# A helical minibinder against a bacterial MFS transporter permease

The binder covered a surface of the target, a bacterial MFS transporter permease, that was built from strands, loops and a short helical stretch. The strands offered branched hydrophobic side chains beside polar and acidic ones, while the loops and helix mixed aromatic, aliphatic and basic groups.

Target sequence: MAEKSRAIVIEKDKAVFWLDENGCWHNETGKFRHPKIIQHFHACIKRDRQGYYLGQKNGKITEKVYFPYEDQALFVFNVIFQNDVTLVLNTKKQVKLKPRKLFIKNDCLYMNMGEEIIKFAEQGLMKIARLLEEENDRLFIRVKKRRYQIPAIDDVSASS

Starting binder, 78 residues: KESFEEFLEELEEIYRKAVEKLAKSGGGGDDEEDIEALFSILVNLVFEEGPPEDEFERFLRRLRRLRRRRRRRRRRRR

Predicted structure:
């Protein structure tokens, strides 16, 4: 027998909250300030075919608040250096660094995970920087004695 | 405790602004559900912090008041 669940949905165009290009939460008043509020909003980020939303189950009801975001919804906030290099996302999820999936766009570092793209926030970039090497205007990352070039990808078809 | 009051104050402001924006959008029959969903999300955040029962109930009453004031203002404009 199918589950009896309902969804309450706030559509993205309501824009009651949004995520800026640096991974900061906003409303019409400005940036959220209290760390516990910010952490909770990040931890509630989920995704489905319609996009990213703040998700919560309240009993049998699923509540989804879709939100616009200026660049990406997923950010690297921290990096753990052990046997592997582990990226800690704003959502608290941990993913393994995949050097061949990195790219630079508009001076920002990203990792391509297929249907999702993860952006390095400033704090994450500061943590990963010790693995980065620059040579002849090319950027590389060194992981386990191997060096991988990080490609730069332009946004437009015509460079200026 | 003083940090907790700042937490509640900002959370109430966030809720108030969200309710105002939903009222301005004036979309279909979902306004009540949208407002209740926001209420639920923010209430759960406060609940997870584990406040004394009287502080939690006081917070709930303040949010309900903000929601009720918004409905009366909308009714006057119509």

All structures and binding outcomes here were computed, and none was measured in an experiment.

At the start, binder helix 1 ran along target K14 to F17 and F32 to I37. Helix 2 crossed target strand residues I10, Q56, N58 and E63 and reached the target helix at K36, H40 and F41. A script made each design by substitution in the parent, meaning the best design up to that point. Below, target residues are labelled as such, and all others belong to the binder.

## The target strands and the loops under helix 1

Design 1, F7→L + D30→Q + A37→I, was predicted to outperform its parent as a binder. A37 had touched only target E63, whereas isoleucine also reached target I8, V9 and I10. L7 kept the phenylalanine's contacts with target H34 and I37 but lost target K36, and Q30 just grazed target V9. Better coverage of the hydrophobic strand surface was a plausible explanation, although no substitution was tested alone. All three were carried forward in the new parent.

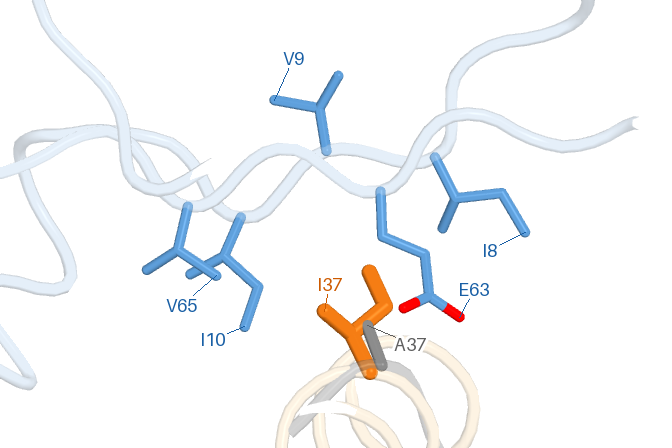
A37→I beside target I8, V9, I10, E63 and V65, with the old side chain in gray, the new one in orange and target residues in blue. Only one of the repeated predictions is pictured each time, with dashes for its possible hydrogen bonds; the text follows the consensus of the predictions, so the two can differ.

For design 2, calculations indicated that E13→Y + I14→M strongly disfavored complex formation. In the parent, I14 lay against target F17, F32 and I37, while E13 only brushed target T29. The variant could not be placed reliably, so its contacts were unknown. Flexible methionine may have fitted the hydrophobic patch less well than isoleucine, but the tyrosine could also have been responsible.

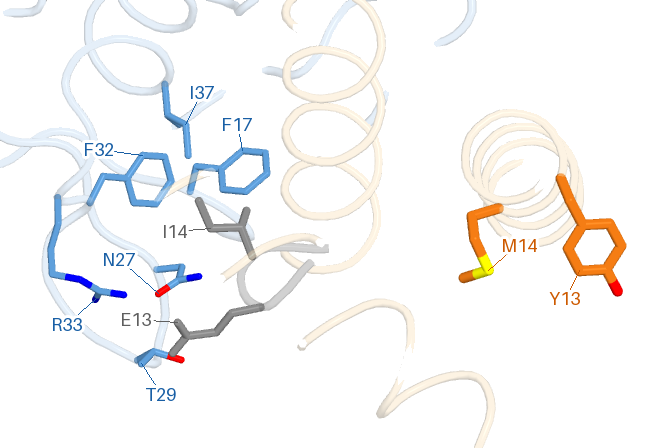
I14→M and E13→Y, laid onto the parent's pose, near target F17, T29, F32 and I37.

Against the parent, design 3, E10→Q + E33→S, lost heavily on predicted binding. E10 had hydrogen-bonded to the backbone of target R33 and H34, whereas E33 made only glancing contact with target I8. No trustworthy arrangement emerged for the variant. A carboxylate is a stronger acceptor for backbone NH groups than a neutral amide, which made position 10 the likelier cause.

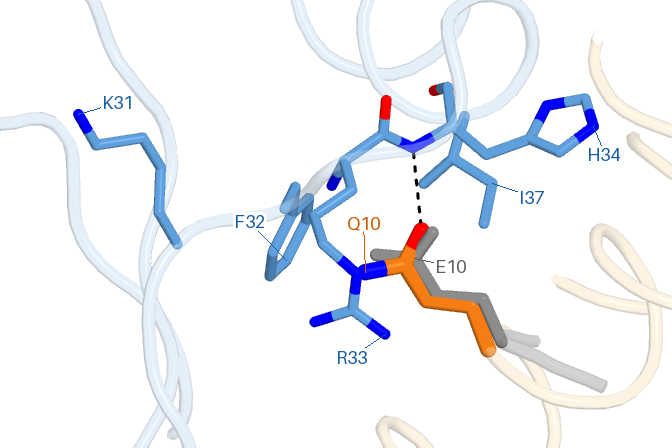
E10→Q beside target F32, R33, H34 and I37.

With I14→W + L22→M + S25→T in design 4, the parent was expected to remain by far the better binder. The substitutions altered I14 on its hydrophobic patch, L22 against target K14 and V16, and S25 at the fringe of target K14. The variant's position on the target was uncertain. Tryptophan may have been too bulky, and both designs that replaced I14 had fared badly, though each carried other changes.

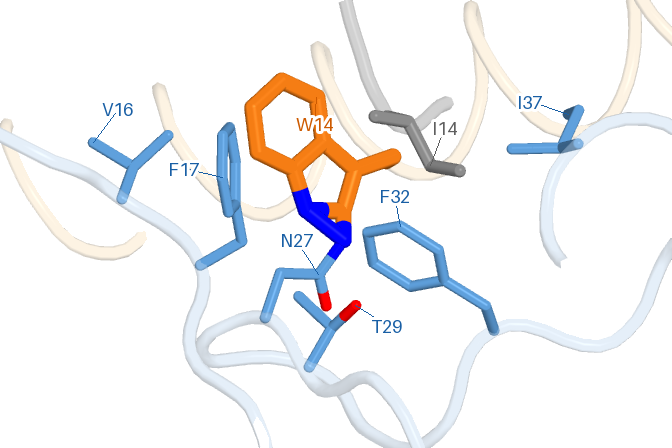
I14→W among target V16, F17, F32 and I37.

## Helix 2 across the target strands

Modelling indicated that design 5, S3→D + S40→T + E48→K, disfavored complex formation. S40 had hydrogen-bonded to target Q56 and E63, but threonine merely rested against target N58 and E63. K48 gave up the glutamate's hydrogen bond to target H40. D3 gained hydrogen bonding to target H34 and a salt bridge to target K36, which apparently did not make up for the polar contacts lost along helix 2.

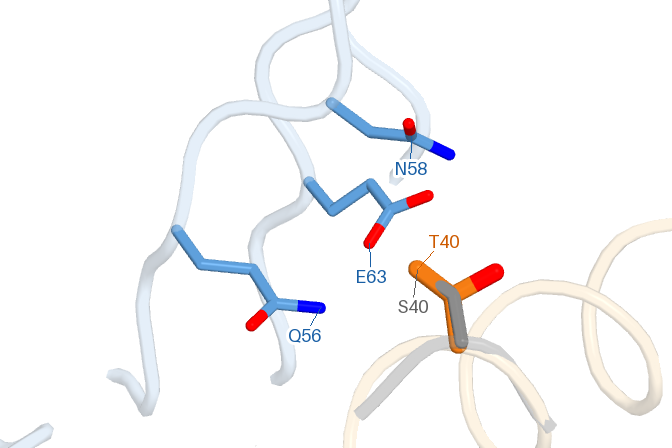
S40→T facing target Q56, N58 and E63.

Design 6, D34→L, won against the parent on predicted binding. Aspartate had touched target I10, and leucine spanned both target I10 and V65. Nearby, binder I37 also gained contact with target V65, although helix 1 lost contacts with target F17 and A15. This single substitution probably helped by replacing a charge, which is costly to bury, with a side chain suited to nonpolar neighbors. It became the parent.

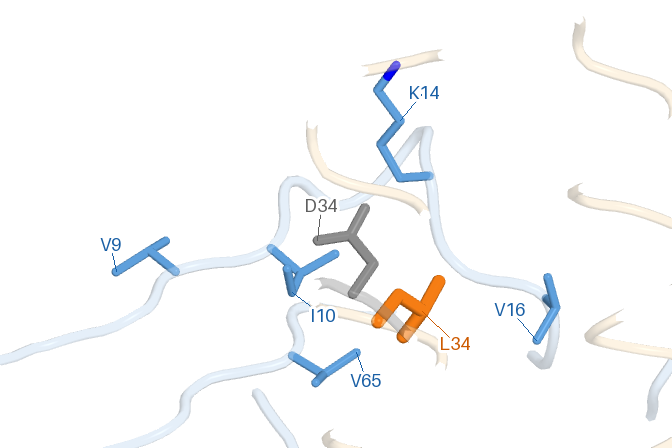
D34→L near target I10, K14, V16 and V65.

Design 7, E6→Y + Q30→M + L34→A, was predicted to leave the parent much the better binder. Alanine was presumably too short to span target I10 and V65, and a methionine side chain could not reproduce the hydrogen bond that Q30 now made to the backbone of target V9. E6 had scarcely met target H34. Without a dependable model of the complex, the loss could not be divided among the three.

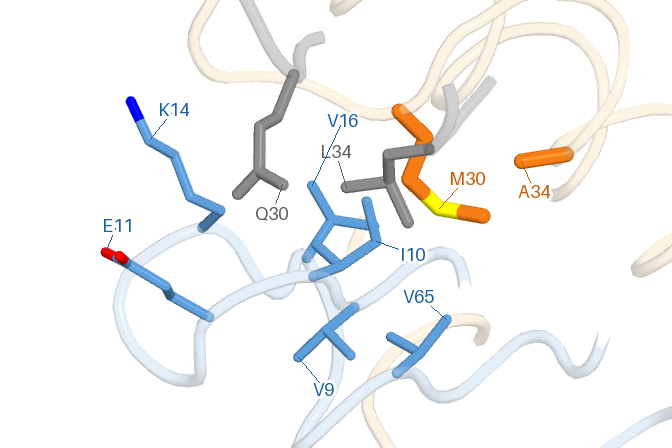
L34→A and Q30→M, laid onto the parent's pose, near target V9, I10 and V65.

In design 8, calculations indicated that L34→W disfavored complex formation. Tryptophan kept target I10 and V65, spread over target K14 through F17, and hydrogen-bonded to the backbone of target K14. Elsewhere, D31 gained a salt bridge to target K14, but L22 left target V16 and I41 lost a backbone hydrogen bond to target H40. The large ring may have made its extra contacts at the expense of how both helices were seated.

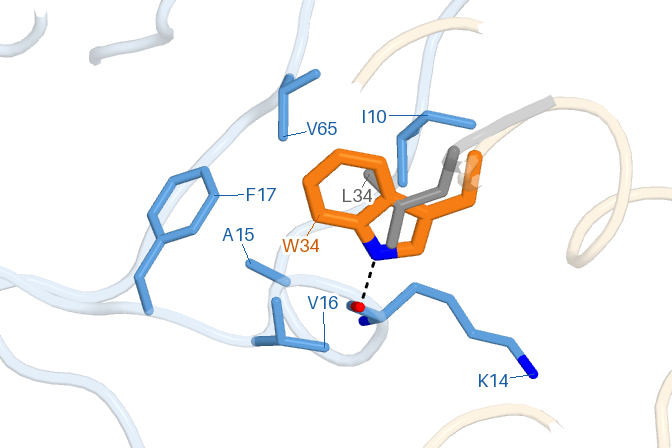
L34→W against target I10, K14, A15, V16, F17 and V65.

Set against the parent, design 9, Q30→E + I37→L, lost by a wide margin on modelled binding. Leucine touched the same target residues as isoleucine (I8, I10, E63 and V65), so the contacts revealed no penalty there, though its different branching could have mattered. E30 lost the hydrogen bond to the backbone of target V9 and only skimmed target I10 and K14. One possible reason was that glutamine can donate a hydrogen bond to a backbone carbonyl and charged glutamate cannot.

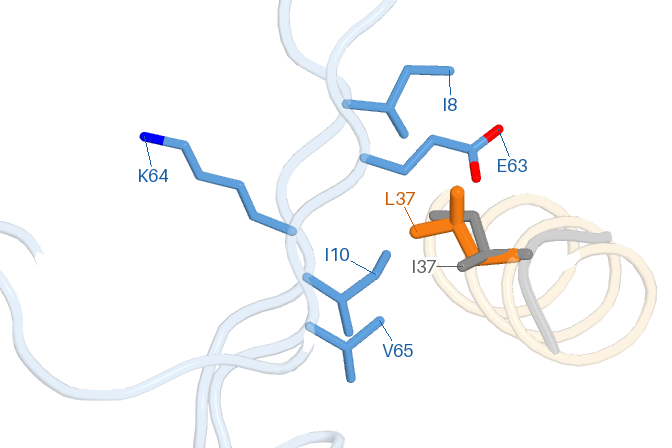
Binder I37→L beside target I8, I10, E63 and V65.

## The polar strand patch and the target helix

Design 10, S40→R + L45→I, was expected to outperform the parent as a binder. Position 40 exchanged a hydrogen bond to target Q56 for contact with target N58 and a salt bridge to target E63. L45 had met target I37 and H40, and isoleucine added target K36 and F41. Charge pairing, a closer fit to the target helix, or both could have explained the gain. The pair was carried forward in the new parent.

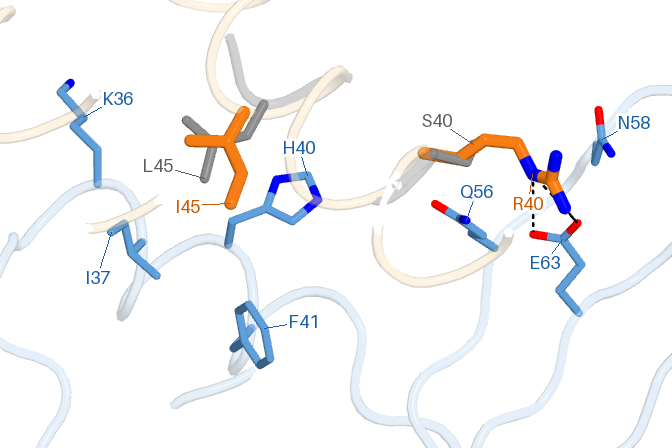
L45→I and S40→R with target K36, I37, H40, F41, N58 and E63.

Calculations on design 11 indicated that R40→T + E49→N + R78→Q worked against complex formation. Threonine lost the salt bridge to target E63 and hardly reached target Q56 and N58. N49 still touched target K36 but could not pair with its charge, and N44 lost its hydrogen bond to target Q56. Position 78 had no lasting contact in either form, so the missing salt bridges were the more plausible cause.

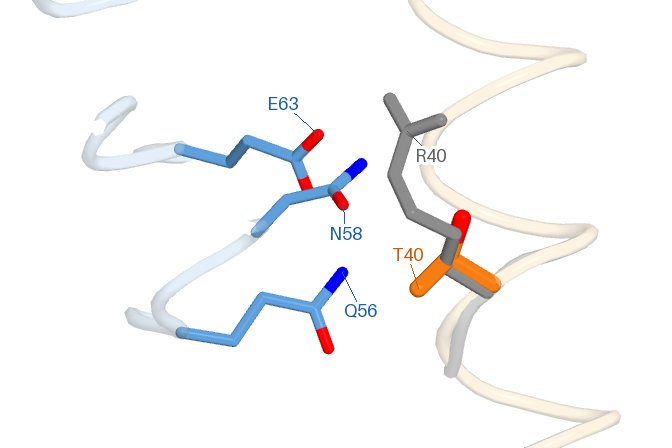
R40→T opposite target Q56, N58 and E63.

Design 12, L7→M + Q30→G + E49→N, lost to the parent on predicted binding. Methionine preserved the leucine's contacts with target H34, K36 and I37. Glycine, however, removed the side chain that had bonded to the backbone of target V9, and it is also a poor helix former. N49 again lacked the salt bridge to target K36. Either polar loss could have contributed.

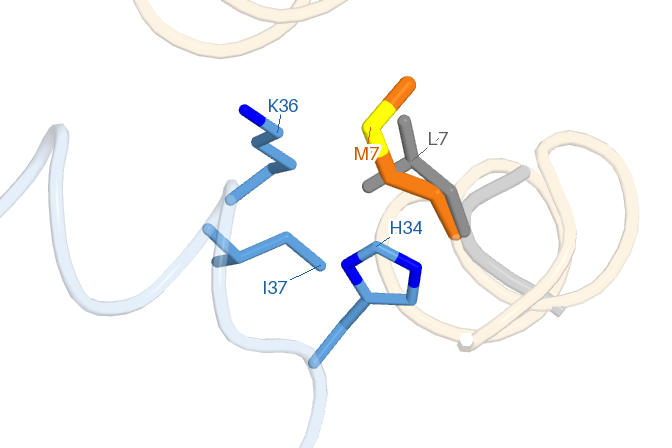
L7→M next to target H34, K36 and I37.

## The rim and the surface around target I10

With E2→K + K24→R + E33→Q, design 13 was predicted to roughly match the parent as a binder. K2 lost the glutamate's contacts with target H34 and P35, while R24 formed a new salt bridge to target E28. Q33 lay against target I8 just as E33 had. These peripheral changes may have cancelled, or each may have mattered little. The parent was retained.

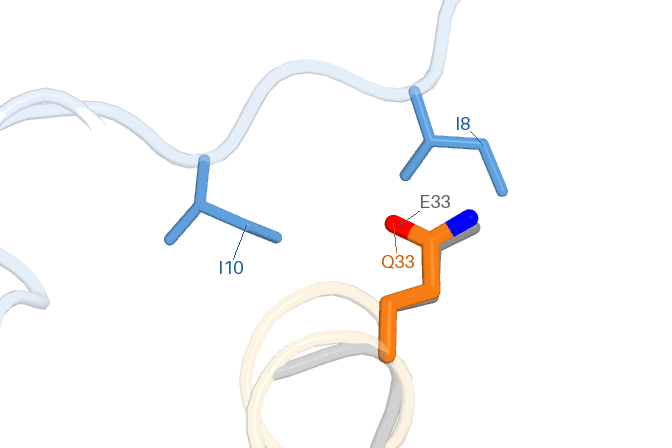
E33→Q near target I8 and I10.

For design 14, modelling indicated that L34→Y + E49→R disfavored complex formation. Much like tryptophan, tyrosine extended to target A15, V16 and F17, here with a hydrogen bond to the backbone of target V16. Meanwhile, binder I37 lost contact with target V65. R49 replaced the salt bridge to target K36 with a meeting of like charges. Crowding and repulsion were both reasonable explanations.

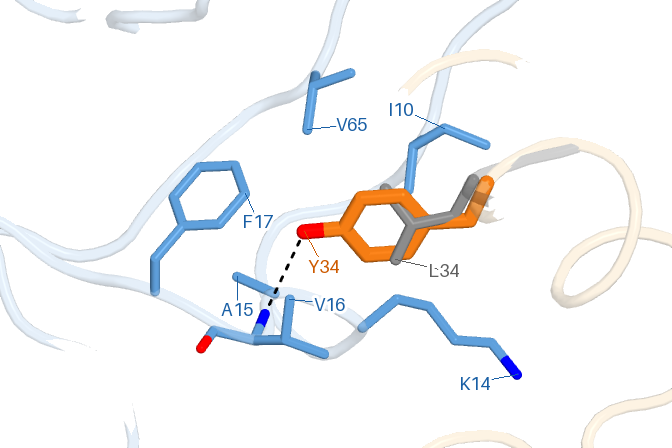
L34→Y among target I10, K14, A15, V16, F17 and V65.

Design 15, E13→N + E33→D, about tied with the parent on computed binding and was not carried forward. N13 gave up a salt bridge to target R33, and the shorter D33 still reached target I8. That salt bridge therefore seemed dispensable, as ion pairs exposed to water often are.

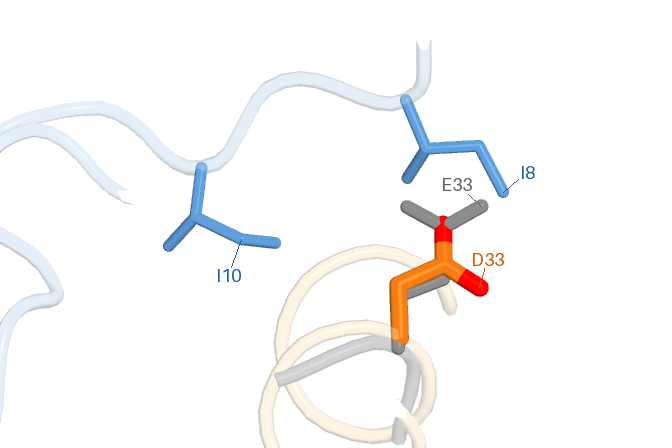
E33→D alongside target I8 and I10.

## The binder's N-terminus and the surface around target E63

S3→D alone, in design 16, was expected to give a binder about equal to the parent, which stayed in place. Serine had only brushed target H34, whereas aspartate hydrogen-bonded to it. Elsewhere, I45 lost contact with target K36. The even result suggested that the loss in design 5 had come from S40→T, E48→K or both.

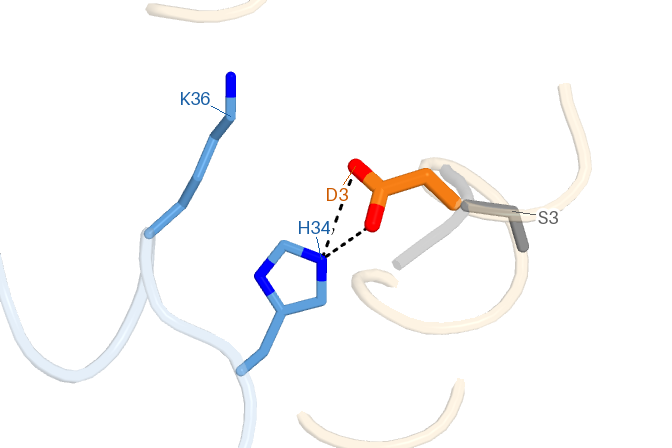
S3→D close to target H34 and K36.

Calculations indicated that E2→P, in design 17, was essentially neutral toward complex formation. Proline touched target H34 and P35 as glutamate had, so this loop contact apparently needed no charge. The parent was kept.

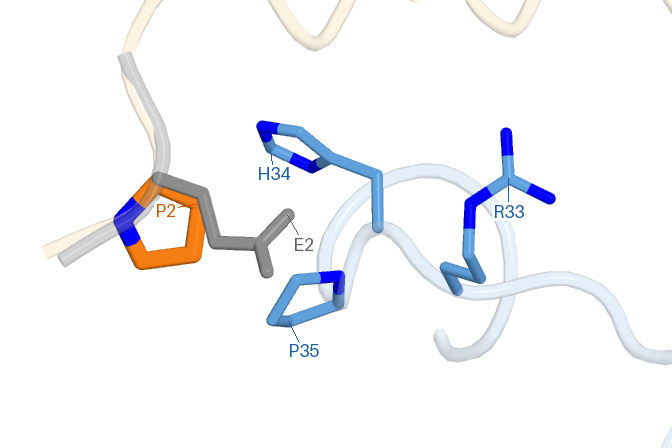
E2→P beside target R33, H34 and P35.

Against the parent, design 18, E6→Y + I37→R + R40→N, lost on predicted binding. R37 took over the salt bridge to target E63, and N40 hydrogen-bonded to the same residue. Y6, like E6, scarcely touched target H34. Arginine at 37 also brought a charge beside target I8, I10 and V65, while Q30 lost its contacts with target V9 and I10, and L34 left target V65. Moving the charge from position 40 to 37 may thus have disturbed the hydrophobic cluster.

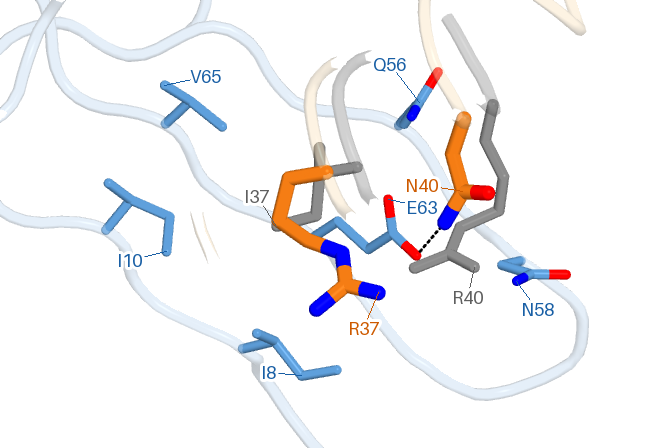
Binder I37→R and R40→N with target I8, I10, N58, E63 and V65.

## The whole interface

The best design overall was design 10, predicted to bind far better than the starting binder. It carried F7→L + D30→Q + D34→L + A37→I + S40→R + L45→I.

Final sequence: KESFEELLEELEEIYRKAVEKLAKSGGGGQDEELIEILFRILVNIVFEEGPPEDEFERFLRRLRRLRRRRRRRRRRRR

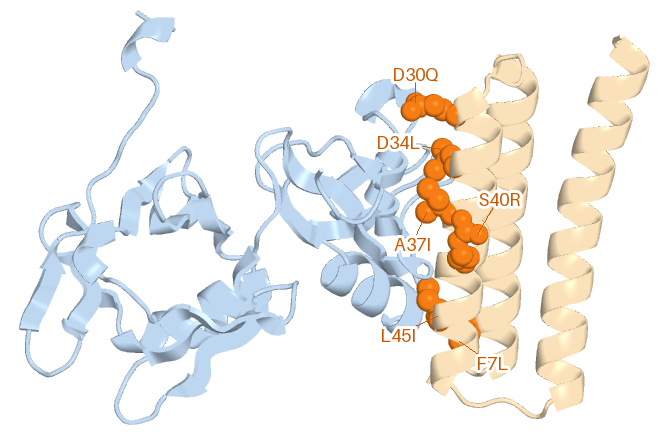
The final complex, with the target in pale blue, the binder in pale orange and side chains that differ from the start as orange spheres.

The predictions favored medium-sized aliphatic side chains over target I10 and V65. The clearest evidence was at binder position 34, where leucine beat both aspartate and tryptophan in single substitutions. The other preferences were inferred from combined changes: isoleucine at 37 on the same patch, at 14 against target F32 and I37, and at 45 against the target helix.

Around these contacts, the favored designs kept well-matched polar partners: E10 for the backbone of target R33 and H34, Q30 for the backbone of target V9, R40 for target E63, and E49 for target K36. Binder positions 2, 3, 24 and 33 accepted some substitutions with little predicted effect.

The predictions argued against large aromatic rings at 34 and, less directly, against alanine there, arginine at 37, replacing I14 or removing those polar partners. Extra contacts alone did not ensure better predicted binding. What this surface appeared to reward was a side chain that matched the local chemistry and left its neighbors seated.